Target: Cyclic nucleotide-binding protein from Chlorobium (possibly one domain of it): MIHEMAIQKLELEMQNEELLQAREELKEGLERFTRLYDFSPAGYVTLAYDSTIIEINLTGAKILGVERSLLAGDRFGRFITQNDLTIFNALLDRVFKLKKPGSCEVALMNCNASQREKEVDGAIPDQDSVKPRSLRIKAVASEDGQECLMVFLH
Starting nanobody, numbered sequentially from its first residue: QVQLVESGGGLVQAGGSLRLSCTASGRTSRIRFMAWFRQAPGKEREFLATVDRFGVIIYYMDSVKGRFTISRDKGKNTVYLQMDSLKPEDTAVYYCTAFSPLSGLQLYWGQGTQVTVSS

A model of the two together, with the target as the first chain:
Amino acid sequence: MIHEMAIQKLELEMQNEELLQAREELKEGLERFTRLYDFSPAGYVTLAYDSTIIEINLTGAKILGVERSLLAGDRFGRFITQNDLTIFNALLDRVFKLKKPGSCEVALMNCNASQREKEVDGAIPDQDSVKPRSLRIKAVASEDGQECLMVFLH
Amino acid sequence: QVQLVESGGGLVQAGGSLRLSCTASGRTSRIRFMAWFRQAPGKEREFLATVDRFGVIIYYMDSVKGRFTISRDKGKNTVYLQMDSLKPEDTAVYYCTAFSPLSGLQLYWGQGTQVTVSS
């Protein structure tokens, strides 16, 4: 009886140690993949059927030039030039209506630069602000067809 | 809600090769990365390689770069780890993982497959 209780106690202590190690390994794994997701060289975004941004990684927000907390609920198409909006909408149609993966290349608008007046009055032109930035986009639909998963590079 | 099943482990001689596979089932459409880890007896779990859903981001730890290759099937939720030039120190349980940033951060693990590299 006392011998059996000592064996059971040892087993419980070993199980407890295994649980603590598993919890720590889960935390380390989550931290690693959060860094890979957020600091990837590519932007990742998840869109609703109406192009509303559900989630975006930090690199994606940086590419769009807007703080990530301000992007939730905004429409991704708002950052694309009007000339290329048809190309982007065709990608969304392919992904959502045809349920096929797709890709496109579109130009970014300089929306966030317009919140601050251009430094036209004596500033040297900023070459990065003069050249249009383009995005190469790949996209697929989620299995339930409700979301579009995108990766994009400039 | 994602289940991962690894296969392809076993006993192999040093210098040999193995190909591990991992198939994800369930709510797989929200998975952004699939990856391989390993854990040798008495050591901490070690990240090896990862690939994103689109094949745009592929990353390897330096310890396996050039010897191991991660890949995935087109149109399927299966990821592979091709292991070449195996060494006894590669002996470990190899785990497949899947990461989804949606609906809270979710990291899924398989049960692991044993790889044993004999001298």

Every structure and every binding outcome described here was computed, not measured, so each effect should be read as a prediction.

## Trial 1: serine 29 to threonine, phenylalanine 54 to leucine

The first candidate changed two binder loops. Ser29, in CDR1, rested against the target's Ser142 and Glu143. Phe54, in CDR2, lay across a strand surface formed by the target's Lys138, Ala139, Val140, Leu149, Met150 and Val151. The pair ranked worse than the starting design, which remained the current lead. No reliable placement emerged for the candidate, so its contacts are unknown. Leucine is greasy but smaller than phenylalanine and not aromatic, which may have cost some coverage of the strands; the threonine could also have contributed.

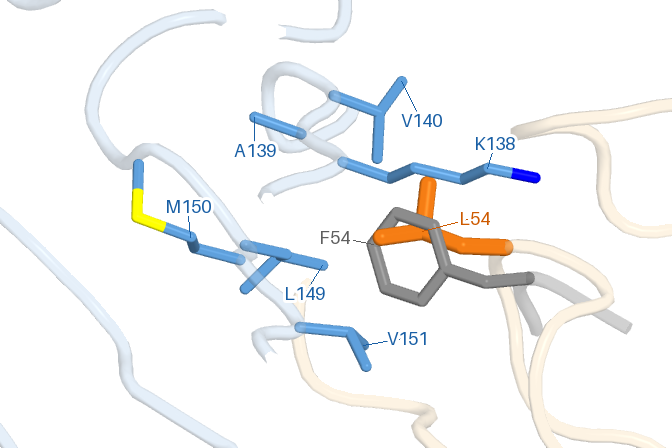
Phenylalanine 54 (gray) to leucine (orange), with the target's Lys138, Ala139, Val140, Leu149, Met150 and Val151 in blue. Each close-up shows one of several predicted models, with close polar atoms joined by dashes; only those that persist from model to model count as bonds in the text.

## Trial 2: phenylalanine 33 to tyrosine

Phe33 of the binder, in CDR1, sat in an aromatic cluster with the target's own Phe33, Leu36, Tyr37 and Tyr44. The substitution adds a single hydroxyl to the ring. It was predicted to be severely damaging, and the lead was unchanged. The model could not settle on a pose, so the new contacts cannot be described. One inference is that a polar group is costly to bury among these mostly greasy neighbors.

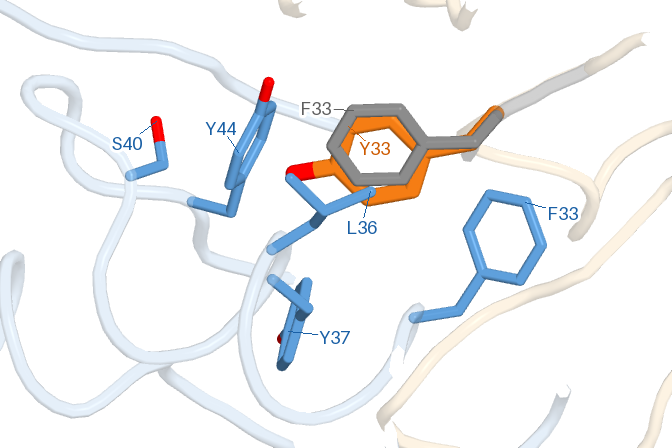
Phenylalanine 33 to tyrosine, laid onto the earlier design's pose, with the target's Phe33, Leu36, Tyr37, Ser40 and Tyr44.

## Trial 3: proline 101 to leucine

Pro101, in CDR3, rested on the target's Tyr37, near the end of a helix. Leucine is also nonpolar, but longer and more flexible. The candidate was a far poorer predicted binder, and proline stayed. Again there was no trustworthy pose to inspect. Losing proline's rigidity may have unsettled the loop, though no contact shows this directly.

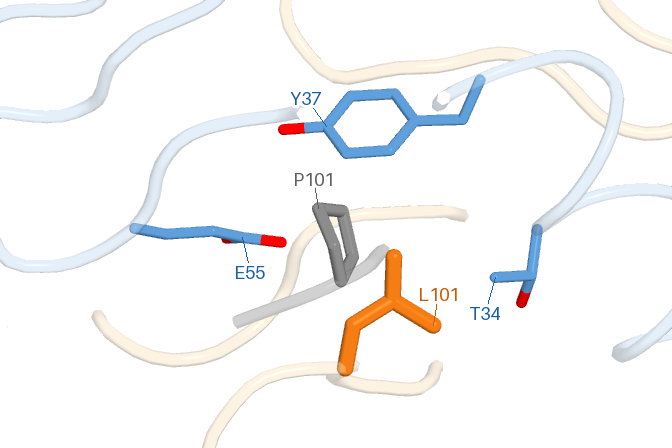
Proline 101 to leucine, with the target's Thr34, Tyr37 and Glu55.

## Trial 4: valine 56 to glutamate, leucine 102 to histidine

Val56, in CDR2, touched the target's Val151. Leu102, in CDR3, lay against the target's Thr46 and Glu55. Both substitutions replace a greasy side chain with a more polar one. Together they made a better predicted binder, so both were carried forward in the new lead. Glu56 now formed a salt bridge with the target's Lys138, while His102 kept its contact with Glu55 but lost Thr46. The opposite charges of Glu56 and Lys138 offer a likely reason, but the two substitutions were never tested apart.

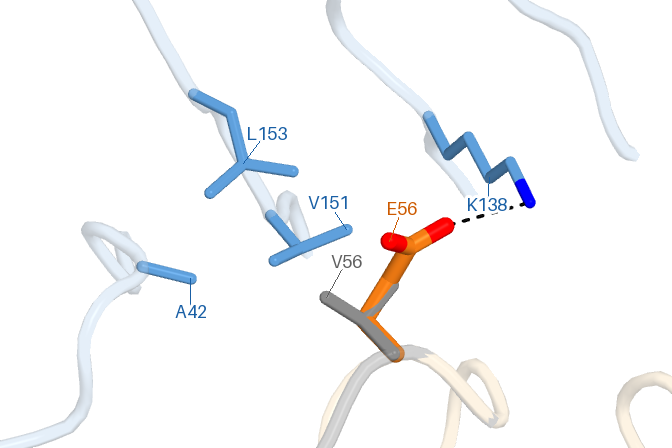
Valine 56 to glutamate, with the target's Ala42, Lys138, Val151 and Leu153.

## Trial 5: arginine 30 to lysine, histidine 102 to tyrosine

Arg30, in CDR1, formed a salt bridge with the target's Glu147, and the newly adopted His102 rested on Glu55. Lysine keeps the positive charge at position 30; tyrosine brings a larger aromatic ring to position 102. This candidate was predicted to bind far more weakly than the current lead, which was kept. With no dependable pose, the contacts do not say which substitution did the harm, or how.

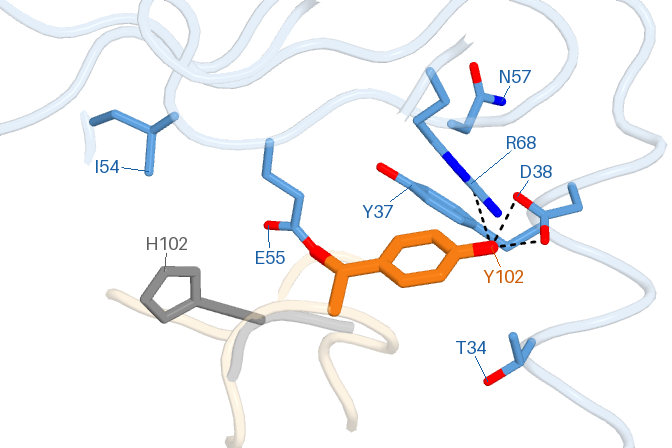
Histidine 102 to tyrosine, with the target's Thr34, Tyr37, Asp38, Ile54, Glu55, Asn57 and Arg68.

## Trial 6: phenylalanine 99 to leucine, leucine 107 to alanine

Both residues belong to CDR3 and faced the target's helices. Phe99 packed against Phe33 and Tyr37 of the target, and Leu107 against Gly29, Leu30 and Phe33. Trimming both at once ranked far worse, and neither substitution was kept. The candidate's own contacts could not be modelled with confidence. Both new side chains are smaller, so a loss of greasy surface against the helices is a reasonable inference, with the blame undivided.

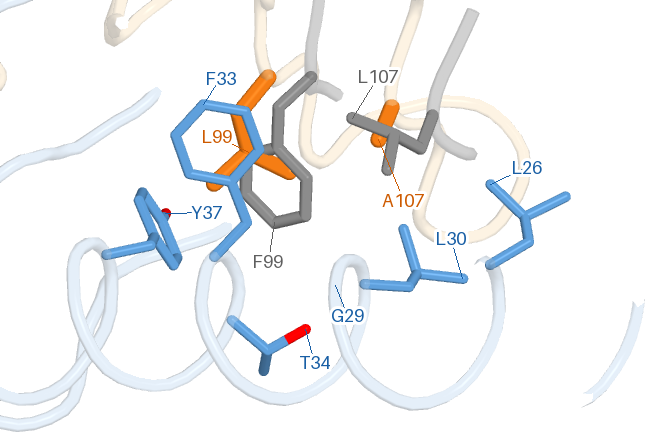
Phenylalanine 99 to leucine and leucine 107 to alanine, with the target's Leu26, Gly29, Leu30, Phe33, Thr34 and Tyr37.

## Trial 7: leucine 105 to phenylalanine, glutamine 106 to phenylalanine

These CDR3 neighbors made only glancing contact with the target: Leu105 with Leu30 and Thr34, Gln106 with Leu30. Two aromatic rings might gain more surface, or might not fit. The predicted effect was strongly damaging, and the lead stood. The pose was too uncertain to read. Perhaps two bulky rings side by side were more than this part of the interface could accommodate.

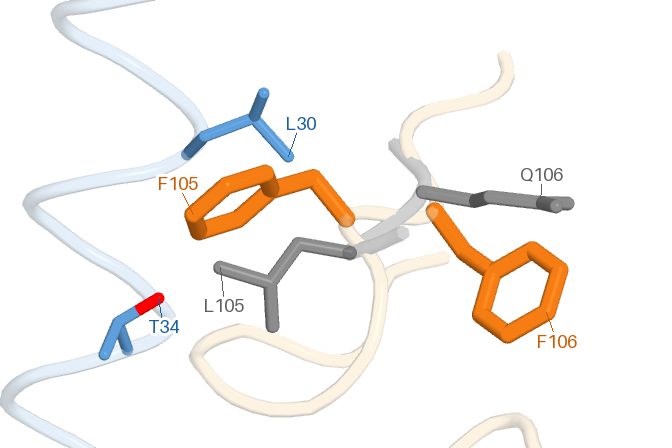
Leucine 105 and glutamine 106 to phenylalanine, laid onto the earlier design's pose, with the target's Leu30 and Thr34.

## Trial 8: phenylalanine 33 to tyrosine, leucine 107 to methionine

The tyrosine from trial 2 returned, this time in the current lead and alongside a change at Leu107. Phe33 still sat among the target's Phe33, Leu36, Tyr37 and Tyr44; Leu107 still touched Gly29, Leu30 and Phe33. The candidate ranked far worse and was set aside, again without a clear pose. Tyrosine 33 alone had already been predicted to do great harm in the starting design, so this result says little about methionine 107.

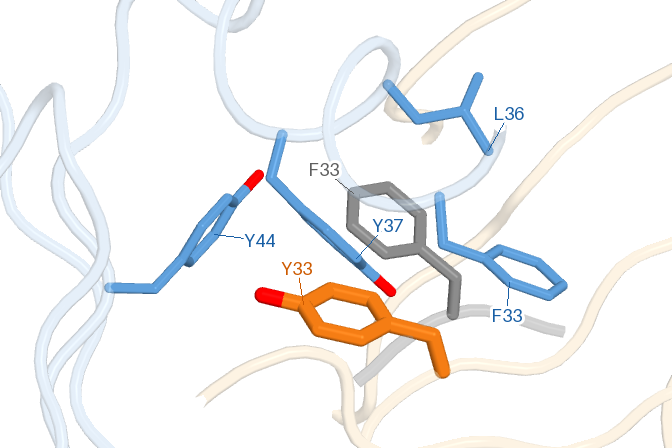
Phenylalanine 33 to tyrosine, with the target's Phe33, Leu36, Tyr37 and Tyr44.

## Trial 9: threonine 28 to proline, threonine 50 to alanine

Thr28, in CDR1, hydrogen-bonded to the target's Glu143. Thr50, in CDR2, only grazed the target's Phe33 and Leu36. The double substitution gave a much poorer predicted binder, and both threonines were retained. No new contacts could be assigned. Proline's side chain has no hydroxyl with which to replace the bond to Glu143, a plausible part of the loss, but alanine 50 cannot be excluded.

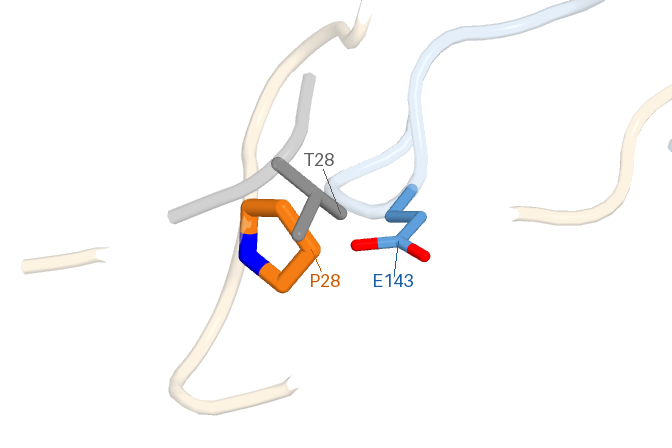
Threonine 28 to proline, laid onto the earlier design's pose, with the target's Glu143.

## Trial 10: arginine 30 to serine, aspartate 52 to asparagine

Arg30 held its salt bridge to the target's Glu147, while Asp52, in CDR2, hydrogen-bonded to Tyr44 and packed against it. Each substitution removes a charge. Binding was predicted to be far weaker than in the current lead, which was left as it was. The variant's arrangement stayed unresolved. Serine cannot form a salt bridge with Glu147, which may account for some of the damage; the share due to asparagine is unknown.

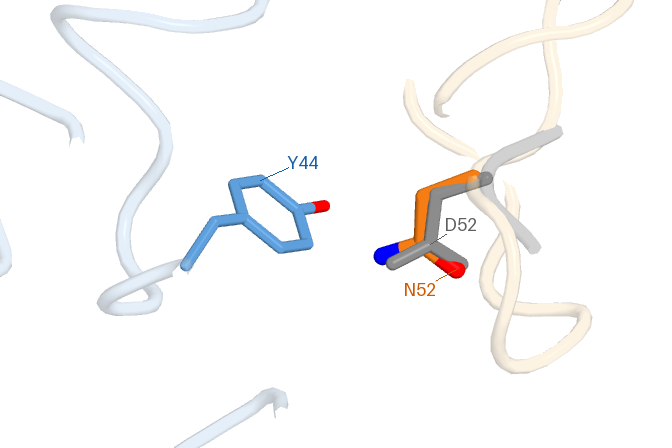
Aspartate 52 to asparagine, laid onto the earlier design's pose, with the target's Tyr44.

## Trial 11: proline 101 to arginine

In the current lead Pro101 touched both Tyr37 and Glu55 of the target. Arginine brings a positive charge close to that glutamate, along with a long, flexible side chain. The candidate ranked far worse, so proline remained. Its contacts could not be established. Leucine had fared just as badly here in the starting design, which fits the idea that proline's stiffness matters, whatever the replacement's charge.

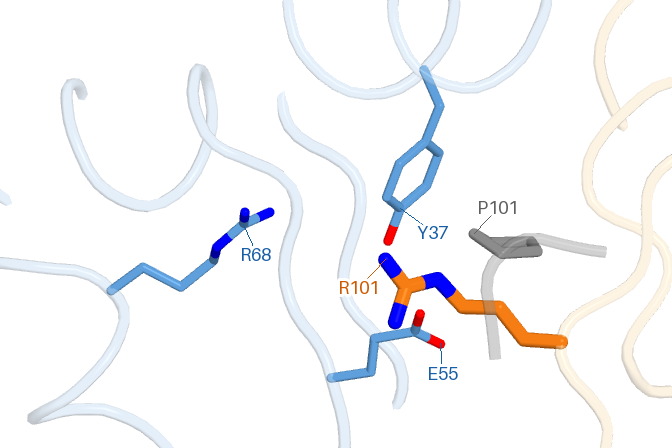
Proline 101 to arginine, laid onto the earlier design's pose, with the target's Tyr37, Glu55 and Arg68.

## Trial 12: phenylalanine 99 to valine, histidine 102 to leucine

Phe99 packed on the target's Phe33 and Tyr37, and His102 on Glu55. Valine is smaller and not aromatic; leucine 102 restores the starting residue. Together they were predicted to be highly damaging, and the lead did not change. No firm pose was available. As with leucine 99 in trial 6, a smaller side chain may cover the target's aromatic residues less well, but here too a second substitution clouds the reading.

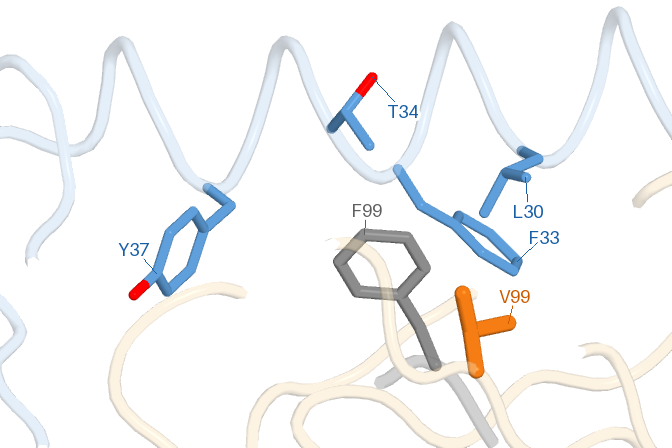
Phenylalanine 99 to valine, with the target's Leu30, Phe33, Thr34 and Tyr37.

## Trial 13: arginine 32 to glutamine

Arg32, in CDR1, looked well connected. It packed on the target's Tyr37, Tyr44 and Leu149, and hydrogen-bonded to Thr46 and to the backbone of Val45 and Met150. Glutamine is shorter and uncharged. This substitution was predicted to be advantageous, and it joined the lead. Gln32 kept only Tyr37 and Tyr44, while binder residues Tyr59, Phe99 and Leu107 gained contacts with the target's Leu36, Leu30 and Leu26 respectively. Arg32 had no acidic partner among its contacts, so the cost of burying its charge may have outweighed its hydrogen bonds.

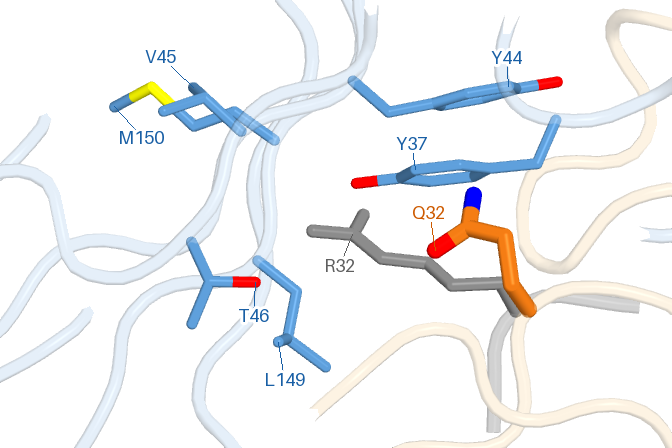
Arginine 32 to glutamine, with the target's Tyr37, Tyr44, Val45, Thr46, Leu149 and Met150.

## Trial 14: glutamate 56 to valine, proline 101 to leucine

This candidate put the original valine back at position 56, where Glu56 paired with the target's Lys138, and leucine at 101, where proline touched Tyr37. It was a far poorer predicted binder, and neither substitution was adopted. Val56 met Leu149 instead of Lys138, Leu101 still touched Tyr37, and the whole binder settled in a different pose. Loss of the charge pair may have contributed, but leucine 101 had already fared very badly alone.

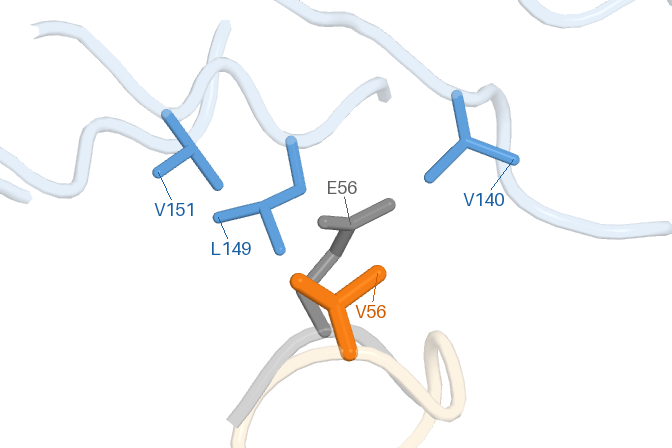
Glutamate 56 to valine, the old binder laid onto the new pose, with the target's Val140, Leu149 and Val151.

## Trial 15: threonine 97 to valine, leucine 105 to asparagine

Both CDR3 residues made slight contact: Thr97 with the target's Phe33, Leu105 with Leu30 and Thr34. One substitution makes its position greasier, the other more polar. The pair ranked better, and both were carried forward. Val97 now packed on Phe33, and Asn105 hydrogen-bonded to Thr34. Elsewhere, the binder's Asn77 gained a hydrogen bond to Glu143, while Ser29 lost its contact with Ser142. Each new side chain appears to match its neighbor's polarity, though their separate contributions are unknown.

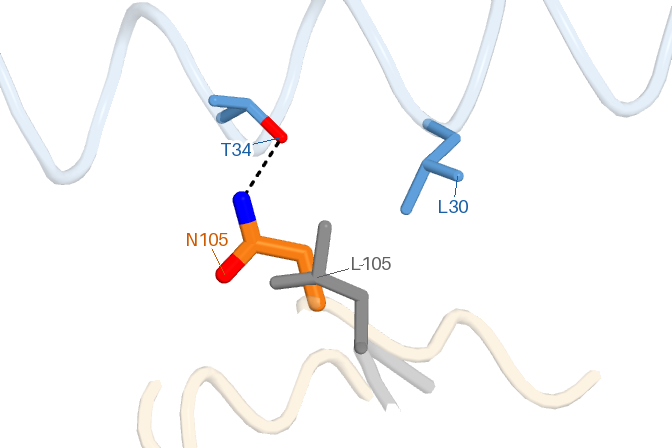
Leucine 105 to asparagine, with the target's Leu30 and Thr34.

## Trial 16: phenylalanine 33 to tyrosine

Tyrosine was tried once more at position 33, alone, in the current lead. There Phe33 packed on the target's Phe33, Leu36 and Tyr37. The candidate was predicted to bind far more weakly, and phenylalanine stayed. This time the pose was readable: Tyr33 kept all three contacts, regained Tyr44, and added hydrogen bonds to Tyr44 and to the backbone of Leu36. Contacts alone therefore do not explain the drop; the cost of burying the hydroxyl remains only an inference.

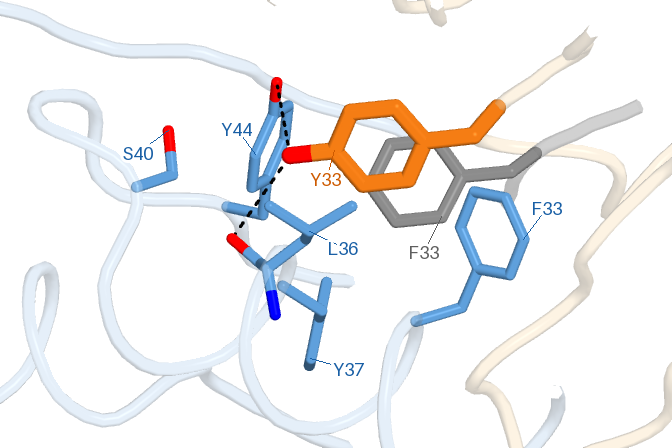
Phenylalanine 33 to tyrosine, with the target's Phe33, Leu36, Tyr37, Ser40 and Tyr44.

## Trial 17: arginine 30 to lysine, phenylalanine 54 to valine

Arg30 paired with the target's Glu147, and Phe54 still covered the six strand residues listed in trial 1. The double substitution ranked far worse and was not kept. Lys30 formed salt bridges with both Glu55 and Glu147, but Val54 reached only Val140 and Val151. The lost greasy coverage at position 54 is the likelier cause, although lysine 30 was not tested alone.

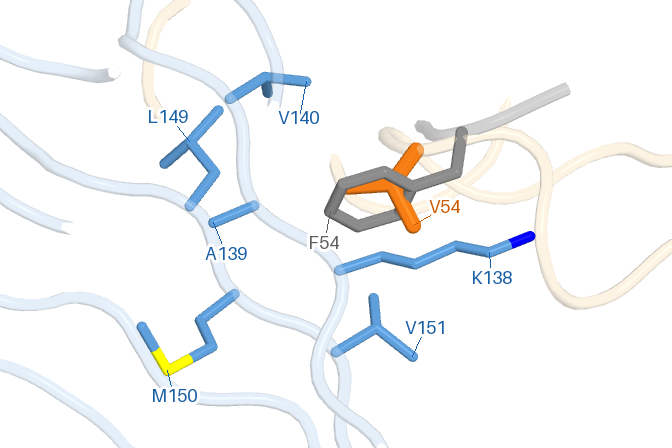
Phenylalanine 54 to valine, with the target's Lys138, Ala139, Val140, Leu149, Met150 and Val151.

The overall best was the lead set in trial 15, carrying glutamate 56, histidine 102, glutamine 32, valine 97 and asparagine 105. It is a far better predicted binder than the starting design.

Final design: QVQLVESGGGLVQAGGSLRLSCTASGRTSRIQFMAWFRQAPGKEREFLATVDRFGEIIYYMDSVKGRFTISRDKGKNTVYLQMDSLKPEDTAVYYCVAFSPHSGNQLYWGQGTQVTVSS

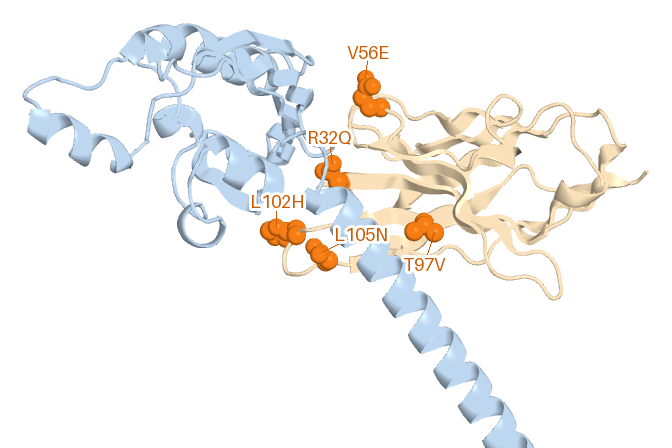
The whole final complex, target pale blue and binder pale orange, with the side chains that differ from the start as orange spheres.

## What this target wants from a binder

The predictions favor a greasy, largely aromatic core facing the target's helices. Position 33 wants phenylalanine: tyrosine failed alone in two backgrounds, even when it gained hydrogen bonds. Phenylalanine 99 and leucine 107 also belong to this core, and valine 97 appears to suit it, though all three were changed only in pairs. Against the strands, position 54 favors a broad aromatic side chain; leucine and valine both appeared in weaker pairs.

Around the core, charge should be placed where it has a partner. Glutamate 56 facing Lys138 and arginine 30 facing Glu147 both fit this pattern, without proof from single substitutions. At position 32, uncharged glutamine was preferred to arginine despite making fewer contacts. Asparagine 105, beside Thr34, came with a gain shared with valine 97.

Proline 101 is best left alone, since leucine and arginine each failed there as single substitutions. The predictions also advise against crowding positions 105 and 106 with paired aromatic rings, and against judging a substitution by its count of hydrogen bonds.